Design review of an antibody Fv against a MazG family protein

The starting design, an antibody Fv, had no reliably predicted position on its target, a MazG family protein. All structures and binding outcomes here were computed, not measured.

Target sequence: MGTMDKIIKLSMENEKSLEQIALKMSEEVGEVSQALLSHLKASGSEYKKLGAEDVIEECVDVMIVAYSLIFKLGGNNSDIHRLTREKVDKWEEKVRG

Starting design: VH: EVQLQQSGAELVKPGSSVKISCKTSGDGFTRSHINWVKQSHGKSLEWIGNIFPLMDVTRYNQKFKGKATLTVDKSSSTAYIQLNSLTSEDSAVYYCARSDYPVSEDGISGFEYWGQGTTLTVSS VL: DIVMTQSPASLSASVGDTVTITCRASEFIRNAVTWYQQKQGGSPQLLVYAASNLADAVPSRFSGSGSGTQFSLKINRLQPEDFGTYYCQHVSGLLSAFGGGTKLEIK

Here is the predicted structure of the unmutated complex.
């Protein structure tokens, strides 16, 4: 069983409501911000990079919760790929003018 | 074994409403999409919409918004489509079809199970 | 909206022939294509999902291919039981669209 299949299965077994998942996502985004602010305030410890890895880990938590919300709403990987391509194409259009 | 049993044929007058049922057997009703498909005589299949019973989420083809309403009764594992303000253009065979939520990283499973179809005839 | 353009609309072939049916998506859909067979008087039956995976109990003479916007269903060594109508479909959790169908007549 691959990692994405496991996320799908766990999302479908999870008893959380859509509102609870959305609140969890907000919490995880807050933890990204908290980790990044802590990392920047720790700049006086230039020999350490623990804050950067912590920020990356919190971003992964955001991604997992976002996937769970998408799957609970009845979306799937085909929806994710299609919408991601559409959004990235629009972003490219803006950058190039 | 998953089986979808639809309600019987309907003959109705223009302007009325009809409700077609789709009872599924087997496990997994709440974790699957229940899709509805229209097939007019001699024409292609048209996707009407789906319902995801786990979270009671519905999606509609824009063409059928206001025409169709999709509901479920989880306790009886039964999905319903209600068609309103019927005209002769609504005469067709209506199918329910079940798509289990995919477990592969490709995320696509198709409509594995189909009901037998319900013929709707709208005539004056 | 995603439009699936299927061709040909009809096809006549002999038992033993190899035929190919094509389907073009109006947008990039990666591999989100399914194929169905519908025999006269019956419900559609799943043949291929995710562009190239055969559904259970489907004979290996059927194969699907394609990615992005161009997709094909190939039937090798046509049998009498293969006549009917074939449909491609883009399917996702949020939307679906069928192609116009291909009526396959066996001569």
């Amino acid at each position: 069983m691959g990692t994405m299949d496991k996320i799908i299965k766990l999302s479908m077994e999870n008893e959380k409501s859509l509102e609870q998942i959305a609140l969890k996502m907000s919490e995880e985004v807050g933890e990204v911000s908290q980790a990044l602010l802590s990392h920047l305030k720790a700049s006086g410890s230039e020999y350490k990079k623990l804050g950067a890895e912590d920020v990356i880990e919190e971003c992964v938590d955001v991604m997992i919760v976002a996937y769970s919300l998408i799957f609970k709403l009845g979306g799937n990987n085909s929806d994710i790929h299609r919408l991601t391509r559409e959004k990235v194409d629009k972003w490219e259009e803006k950058v190039r003018g | 074994e998953v089986q979808l049993q639809q309600s019987g044929a309907e003959l109705v007058k223009p302007g009325s409403s009809v409700k077609i049922s789709c009872k599924t057997s087997g496990d997994g009703f709440t974790r699957s999409h229940i899709n509805w498909v229209k097939q007019s005589h001699g024409k292609s299949l048209e996707w009407i919409g789906n319902i995801f019973p786990l979270m009671d989420v519905t999606r509609y083809n824009q063409k059928f918004k206001g025409k169709a309403t999709l509901t479920v009764d989880k306790s009886s594992s039964t999905a319903y489509i209600q068609l309103n303000s019927l005209t002769s253009e609504d005469s067709a065979v209506y199918y329910c079809a079940r798509s289990d939520y995919p477990v592969s990283e490709d995320g696509i499973s198709g409509f594995e199970y189909w009901g037998q179809g319900t013929t709707l005839t709208v005539s004056s | 909206d995603i439009v699936m353009t299927q061709s040909p609309a009809s096809l006549s072939a002999s038992v033993g022939d190899t035929v190919t049916i094509t389907c073009r998506a109006s947008e990039f859909i990666r591999n989100a294509v399914t194929w169905y067979q519908q025999k006269q008087g019956g419900s559609p039956q799943l043949l291929v999902y995710a562009a190239s995976n055969l559904a259970d109990a489907v004979p290996s003479r059927f194969s699907g291919s394609g990615s992005g916007t161009q997709f094909s269903l190939k039937i090798n060594r046509l049998q009498p039981e293969d006549f009917g109508t074939y449909y491609c479909q883009h399917v996702s959790g949020l939307l679906s669209a069928f192609g116009g169908g291909t009526k396959l007549e066996i001569k």

Residues are numbered sequentially along each chain, not by an antibody scheme. The parent sequence means the best design at that point.

1. Against the parent sequence, the light-chain G93→E variant lost on predicted affinity. This put an acidic side chain in CDR-L3, but neither design could be placed with confidence, so contacts could not explain the loss. Glycine stayed.

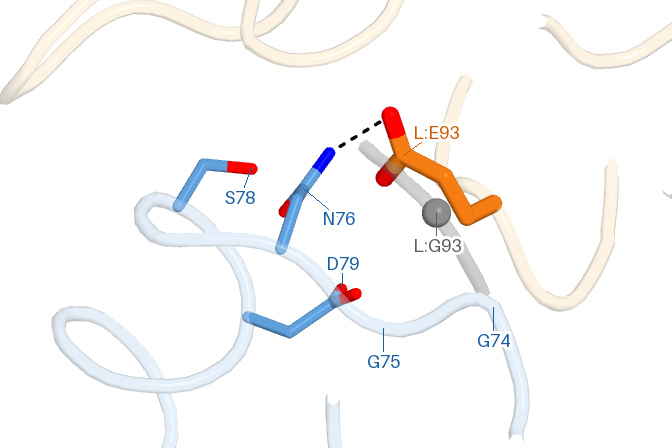
Light-chain G93→E is shown with the old residue gray, the new orange, and target G74, G75, N76, S78 and D79 blue. Dashes in these pictures mark polar contacts in a single prediction; a bond that most other predictions lack is treated as absent in the text.

2. With heavy-chain R31→L and light-chain R30→D, the variant's predicted affinity increased. A defined pose emerged: the CDR-H1 leucine lay against target M12, while the CDR-L1 aspartate hydrogen-bonded to target H81 and formed a salt bridge with target R85. Arginine plausibly suited neither the nonpolar methionine nor the basic patch, although the edits were not separated. Both were carried forward.

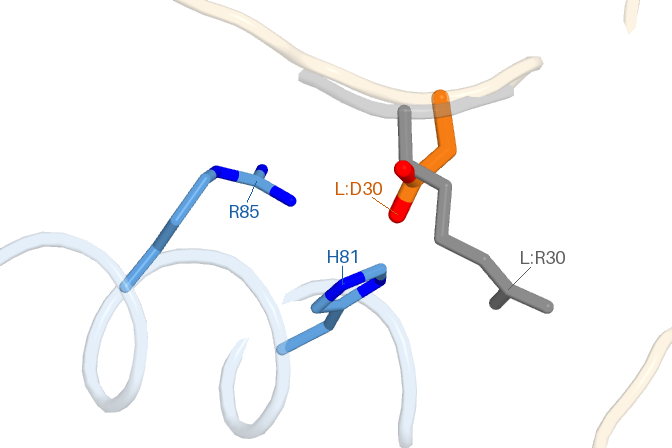
Light-chain R30→D is shown with target H81 and R85.

3. The complex bearing light-chain S92→R and L95→Q was predicted to be looser than the parent's. In CDR-L3, the serine had hydrogen-bonded to target D79 and the leucine had rested on target R82. The pose became uncertain, perhaps through added bulk, lost nonpolar contact or both. Neither edit was kept.

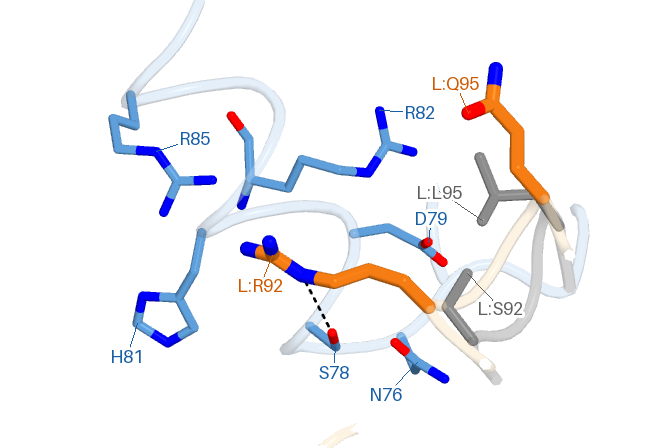
Light-chain S92→R and L95→Q are shown with target D79, R82 and nearby residues.

4. For the binder carrying heavy-chain Y101→R, modelled association was strongly disfavored relative to the parent sequence. The CDR-H3 tyrosine had contacted target I8, M12, G75 and N76 and hydrogen-bonded to the G75 backbone. Arginine left no dependable pose, suggesting that a flexible, charged side chain could not replace a ring on this partly nonpolar surface. Tyrosine stayed.

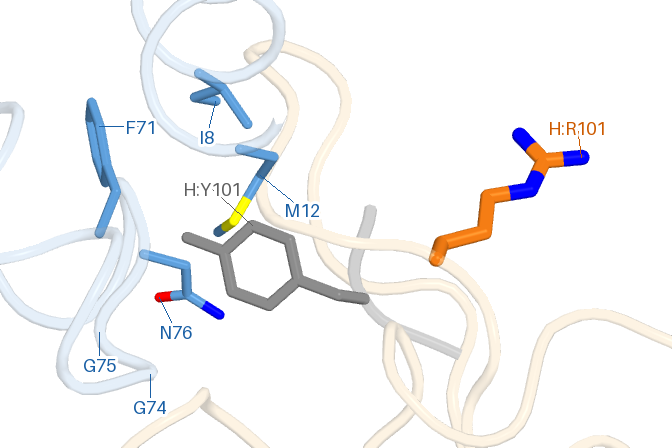
Heavy-chain Y101→R is shown with target I8, M12, G75 and N76.

5. After heavy-chain L31→S, the binder showed a large loss in predicted affinity. Leucine had covered target M12, and with serine the Fv no longer docked convincingly. This single edit suggested that the nonpolar contact helped anchor the complex, and leucine was retained.

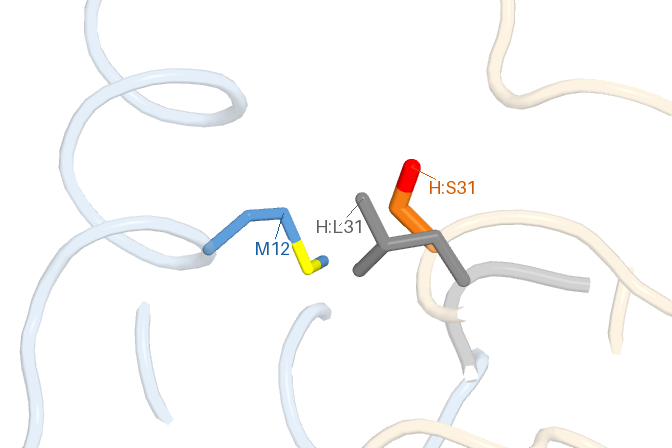
Heavy-chain L31→S is shown with target M12.

6. Against the parent sequence, the light-chain A32→D variant won on predicted affinity. The CDR-L1 alanine had only grazed target S78, whereas aspartate hydrogen-bonded to it. That apparently outweighed the loss of the hydrogen bond from light-chain D30 to target H81, and the edit was carried forward.

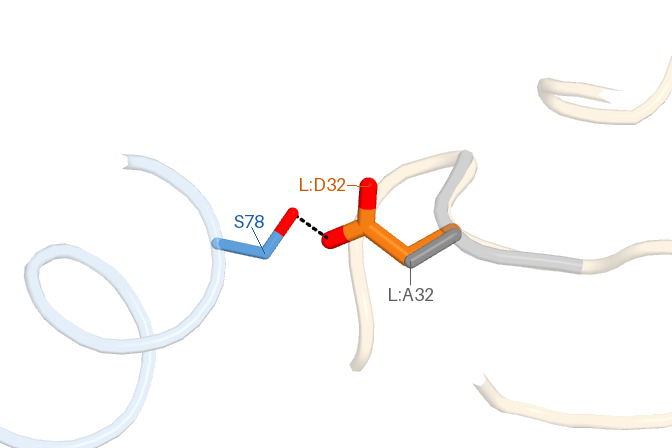
Light-chain A32→D is shown with target S78.

7. The heavy-chain E105→Y variant's computed affinity increased. The CDR-H3 glutamate had sat near target D5, another negative charge. Tyrosine instead packed against target M4, I8, F71 and N77 and hydrogen-bonded to target H81, while its backbone bonded to target D5 and N77. Relief of repulsion and burial of the ring probably both helped. The edit was kept.

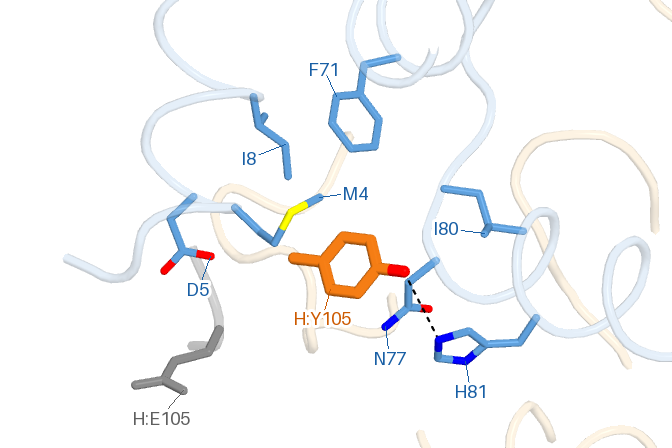
Heavy-chain E105→Y is shown with target M4, D5, I8, F71, N77 and H81, with the old binder laid onto the new pose.

8. The complex bearing heavy-chain L54→G was predicted to be far looser than the parent's. The CDR-H2 leucine had leaned on target M12, while glycine made no lasting contact, and heavy-chain F52 also lost its contact with target L73. Removing the side chain may have both uncovered the methionine and loosened the loop. Leucine stayed.

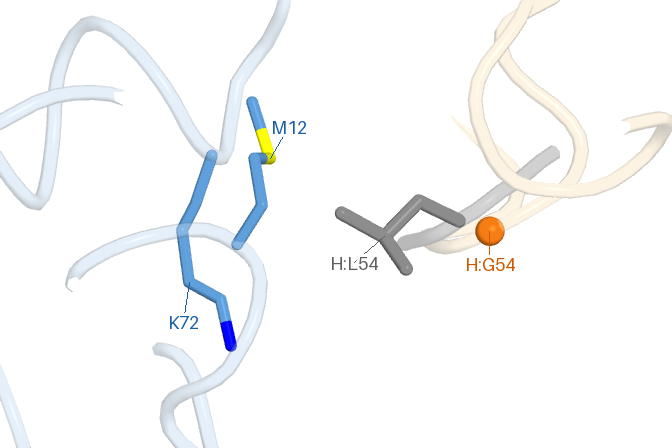
Heavy-chain L54→G is shown with target M12 and K72.

9. For the binder carrying heavy-chain Y101→F, modelled association was on par with the parent sequence. Phenylalanine preserved the packing against target I8, M12, G74, G75 and N76 and added F71, but gave up the hydrogen bond to the G75 backbone. The ring therefore seemed to matter more than the hydroxyl. With no clear gain, tyrosine was retained.

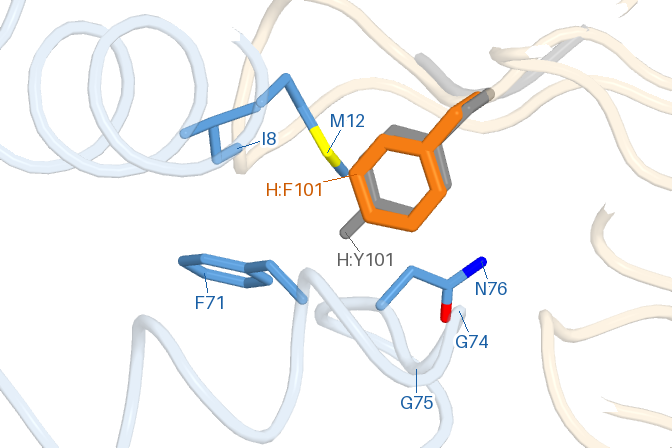
Heavy-chain Y101→F is shown with target I8, M12, F71 and G74 to N76.

10. After heavy-chain F52→L and light-chain L94→I, the binder showed a large loss in predicted affinity. The CDR-H2 phenylalanine had lain across target M12, K72, L73 and G74, while leucine only brushed the last three. In CDR-L3, isoleucine kept the packing and backbone hydrogen bond with target D79 but lost G75. Heavy-chain Y101 also stopped packing against target G75 and N76. A poorer fit around this target loop probably outweighed new contacts elsewhere, though neither edit could be blamed alone. Both were dropped.

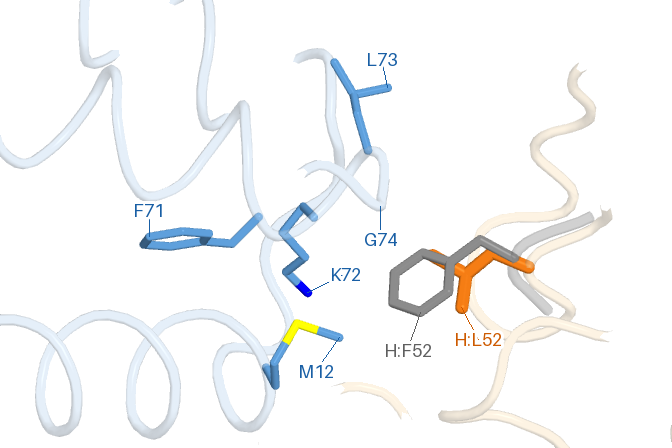
Heavy-chain F52→L is shown with target M12 and F71 to G74.

11. Against the parent sequence, the heavy-chain Y101→Q variant lost on predicted affinity. Glutamine hydrogen-bonded to the backbone of target F71 and G75 and still met G74, but no longer covered I8 or M12. Heavy-chain F52 lost target M12 too. Polar bonds apparently could not make up for the ring's packing, and tyrosine stayed.

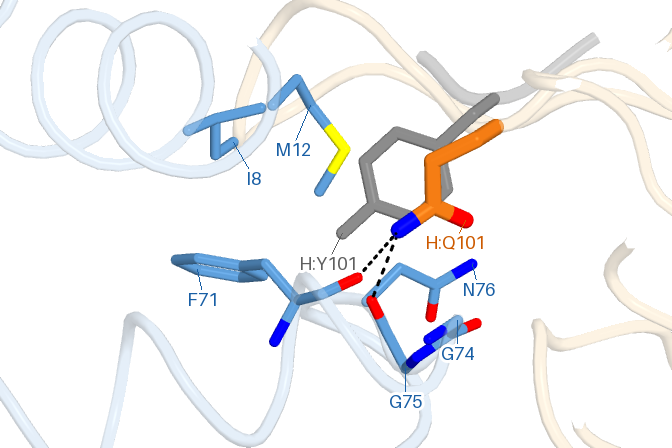
Heavy-chain Y101→Q is shown with target I8, M12, F71, G74 and G75.

12. With heavy-chain Y105→E and light-chain V33→L, the variant's computed affinity decreased. The restored glutamate gave up the tyrosine's packing and hydrogen bonds and scarcely reached target D5. Light-chain position 33 made no stable target contact with either residue, so the reversal was the likelier cause, consistent with variant 7. Neither edit was kept.

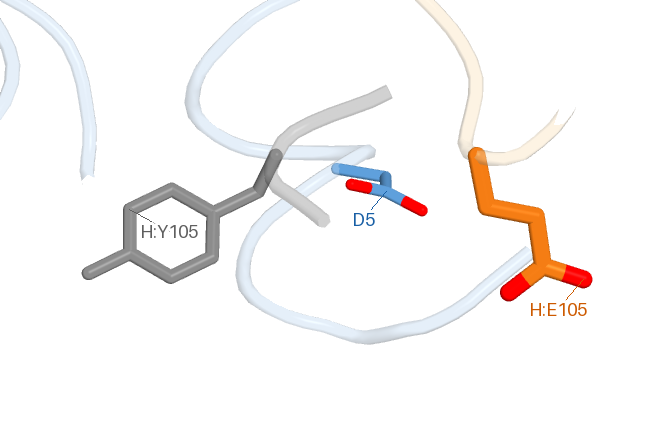
Heavy-chain Y105→E is shown with target D5, with the old binder laid onto the new pose.

13. The complex bearing heavy-chain Y101→S and V103→L was predicted to be far looser than the parent's. Serine held none of the tyrosine's contacts, and leucine merely traded a glancing contact with target D5 for one with I8. Heavy-chain V57 lost target L73, and heavy-chain Y105 lost its packing on target I8 and its bond to H81. The missing ring was the likeliest cause, and both edits were dropped.

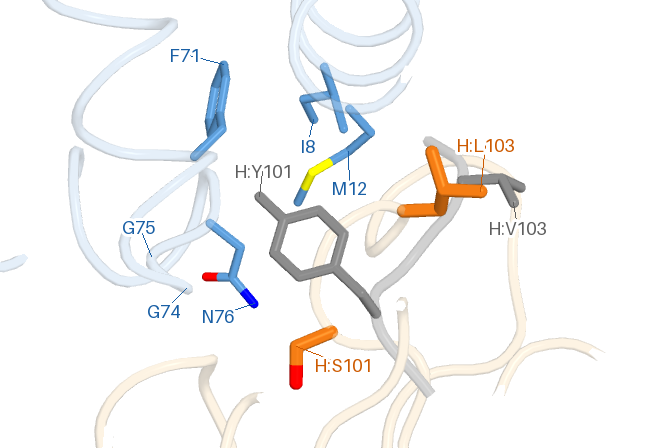
Heavy-chain Y101→S and V103→L are shown with target I8, M12 and G74 to N76.

14. For the binder carrying heavy-chain V103→M with light-chain F28→E and D30→R, modelled association was favored over the parent sequence. Where valine had skimmed target D5, the longer methionine lay along target I8, K9 and M12. The glutamate kept phenylalanine's packing and backbone hydrogen bond with target R85, while the arginine exchanged aspartate's R85 salt bridge for packing against target H81. Light-chain S92 gained a hydrogen bond to target R82, and heavy-chain Y105 swapped its bond to target H81 for one to N77. Fuller coverage of the helix was a plausible benefit, but no edit was isolated. All three were carried forward.

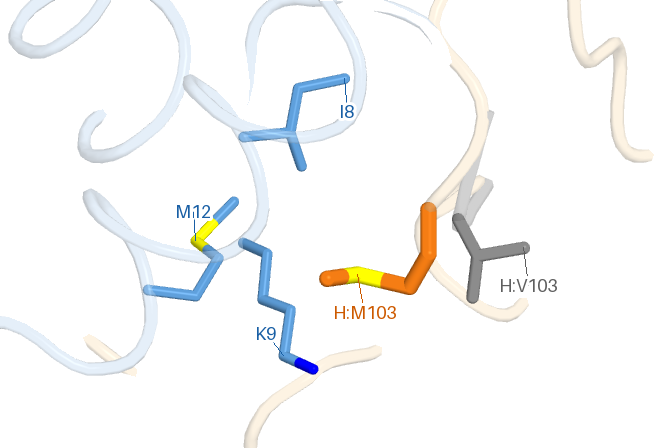
Heavy-chain V103→M is shown with target I8, K9 and M12.

15. After heavy-chain F52→W, the binder showed a large loss in predicted affinity. Tryptophan kept the contacts with target K72, L73 and G74 and reached M12. However, heavy-chain L31 lost target M12, heavy-chain H33 lost its hydrogen bond to the target G74 backbone, and heavy-chain Y101 stopped packing against target G75. The larger ring probably displaced its neighbors, at a cost that new contacts did not repay. Phenylalanine stayed.

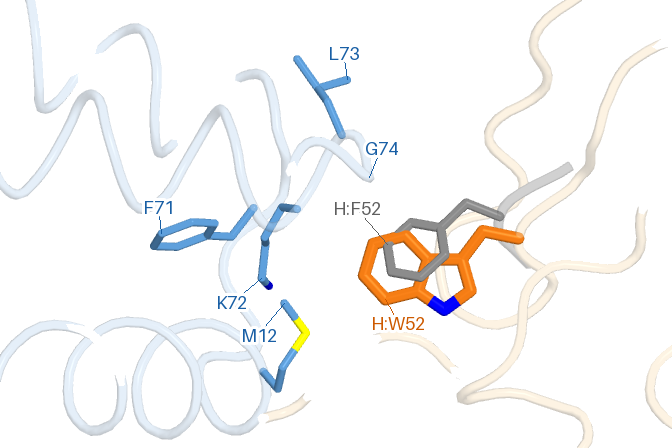
Heavy-chain F52→W is shown with target M12 and F71 to G74.

16. Against the parent sequence, the variant with heavy-chain Y101→H and S104→K and light-chain V91→S lost on predicted affinity. Histidine retained only target M12 and G74 from the tyrosine's contacts, and heavy-chain H33 lost its bond to target G74. Lysine met target D5 more fully than serine had, while light-chain position 91 remained at the fringe of target S78. The smaller, more polar ring may have been responsible, but it was not tested alone. None of the edits was kept.

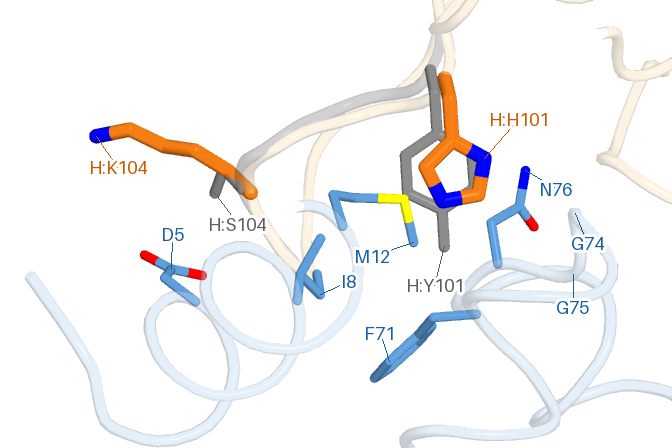
Heavy-chain Y101→H and S104→K are shown with target D5, I8, M12 and G74 to N76.

Variant 14 was the best overall, with a confidently modelled interface and far better predicted binding than the start. It carried heavy-chain R31→L, V103→M and E105→Y and light-chain F28→E and A32→D, while light-chain position 30 had returned to arginine.

Final design: VH: EVQLQQSGAELVKPGSSVKISCKTSGDGFTLSHINWVKQSHGKSLEWIGNIFPLMDVTRYNQKFKGKATLTVDKSSSTAYIQLNSLTSEDSAVYYCARSDYPMSYDGISGFEYWGQGTTLTVSS VL: DIVMTQSPASLSASVGDTVTITCRASEEIRNDVTWYQQKQGGSPQLLVYAASNLADAVPSRFSGSGSGTQFSLKINRLQPEDFGTYYCQHVSGLLSAFGGGTKLEIK

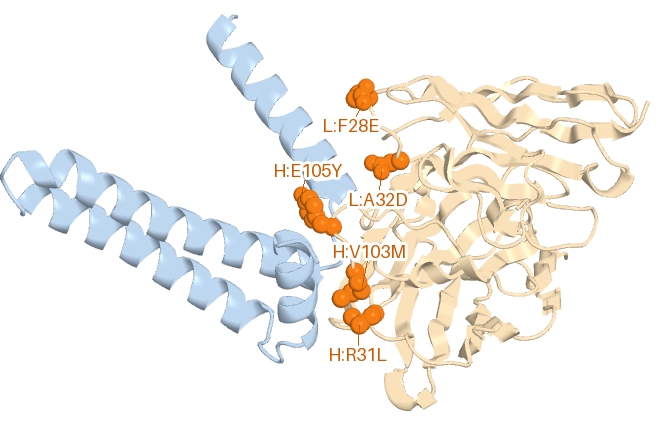
The final complex is shown with the target pale blue, the binder pale orange and side chains that differ from the start as orange spheres.

The predictions favored nonpolar cover over target M4, I8, M12 and F71 and a close fit around target K72 to N76. On the heavy chain, that meant leucine at 31 and 54, phenylalanine at 52, tyrosine or phenylalanine at 101, tyrosine at 105 and possibly methionine at 103. Along target S78 to R85, they favored more polar partners, most clearly light-chain D32 for target S78. Light-chain S92, L94 and L95 also held this stretch, though they were changed only in combination, and a salt bridge from light-chain position 30 was not required. The predictions argued against small residues at heavy-chain 31 and 54, a larger or probably a smaller side chain at heavy-chain 52, charged or smaller polar replacements at heavy-chain 101, and an acidic residue beside target D5.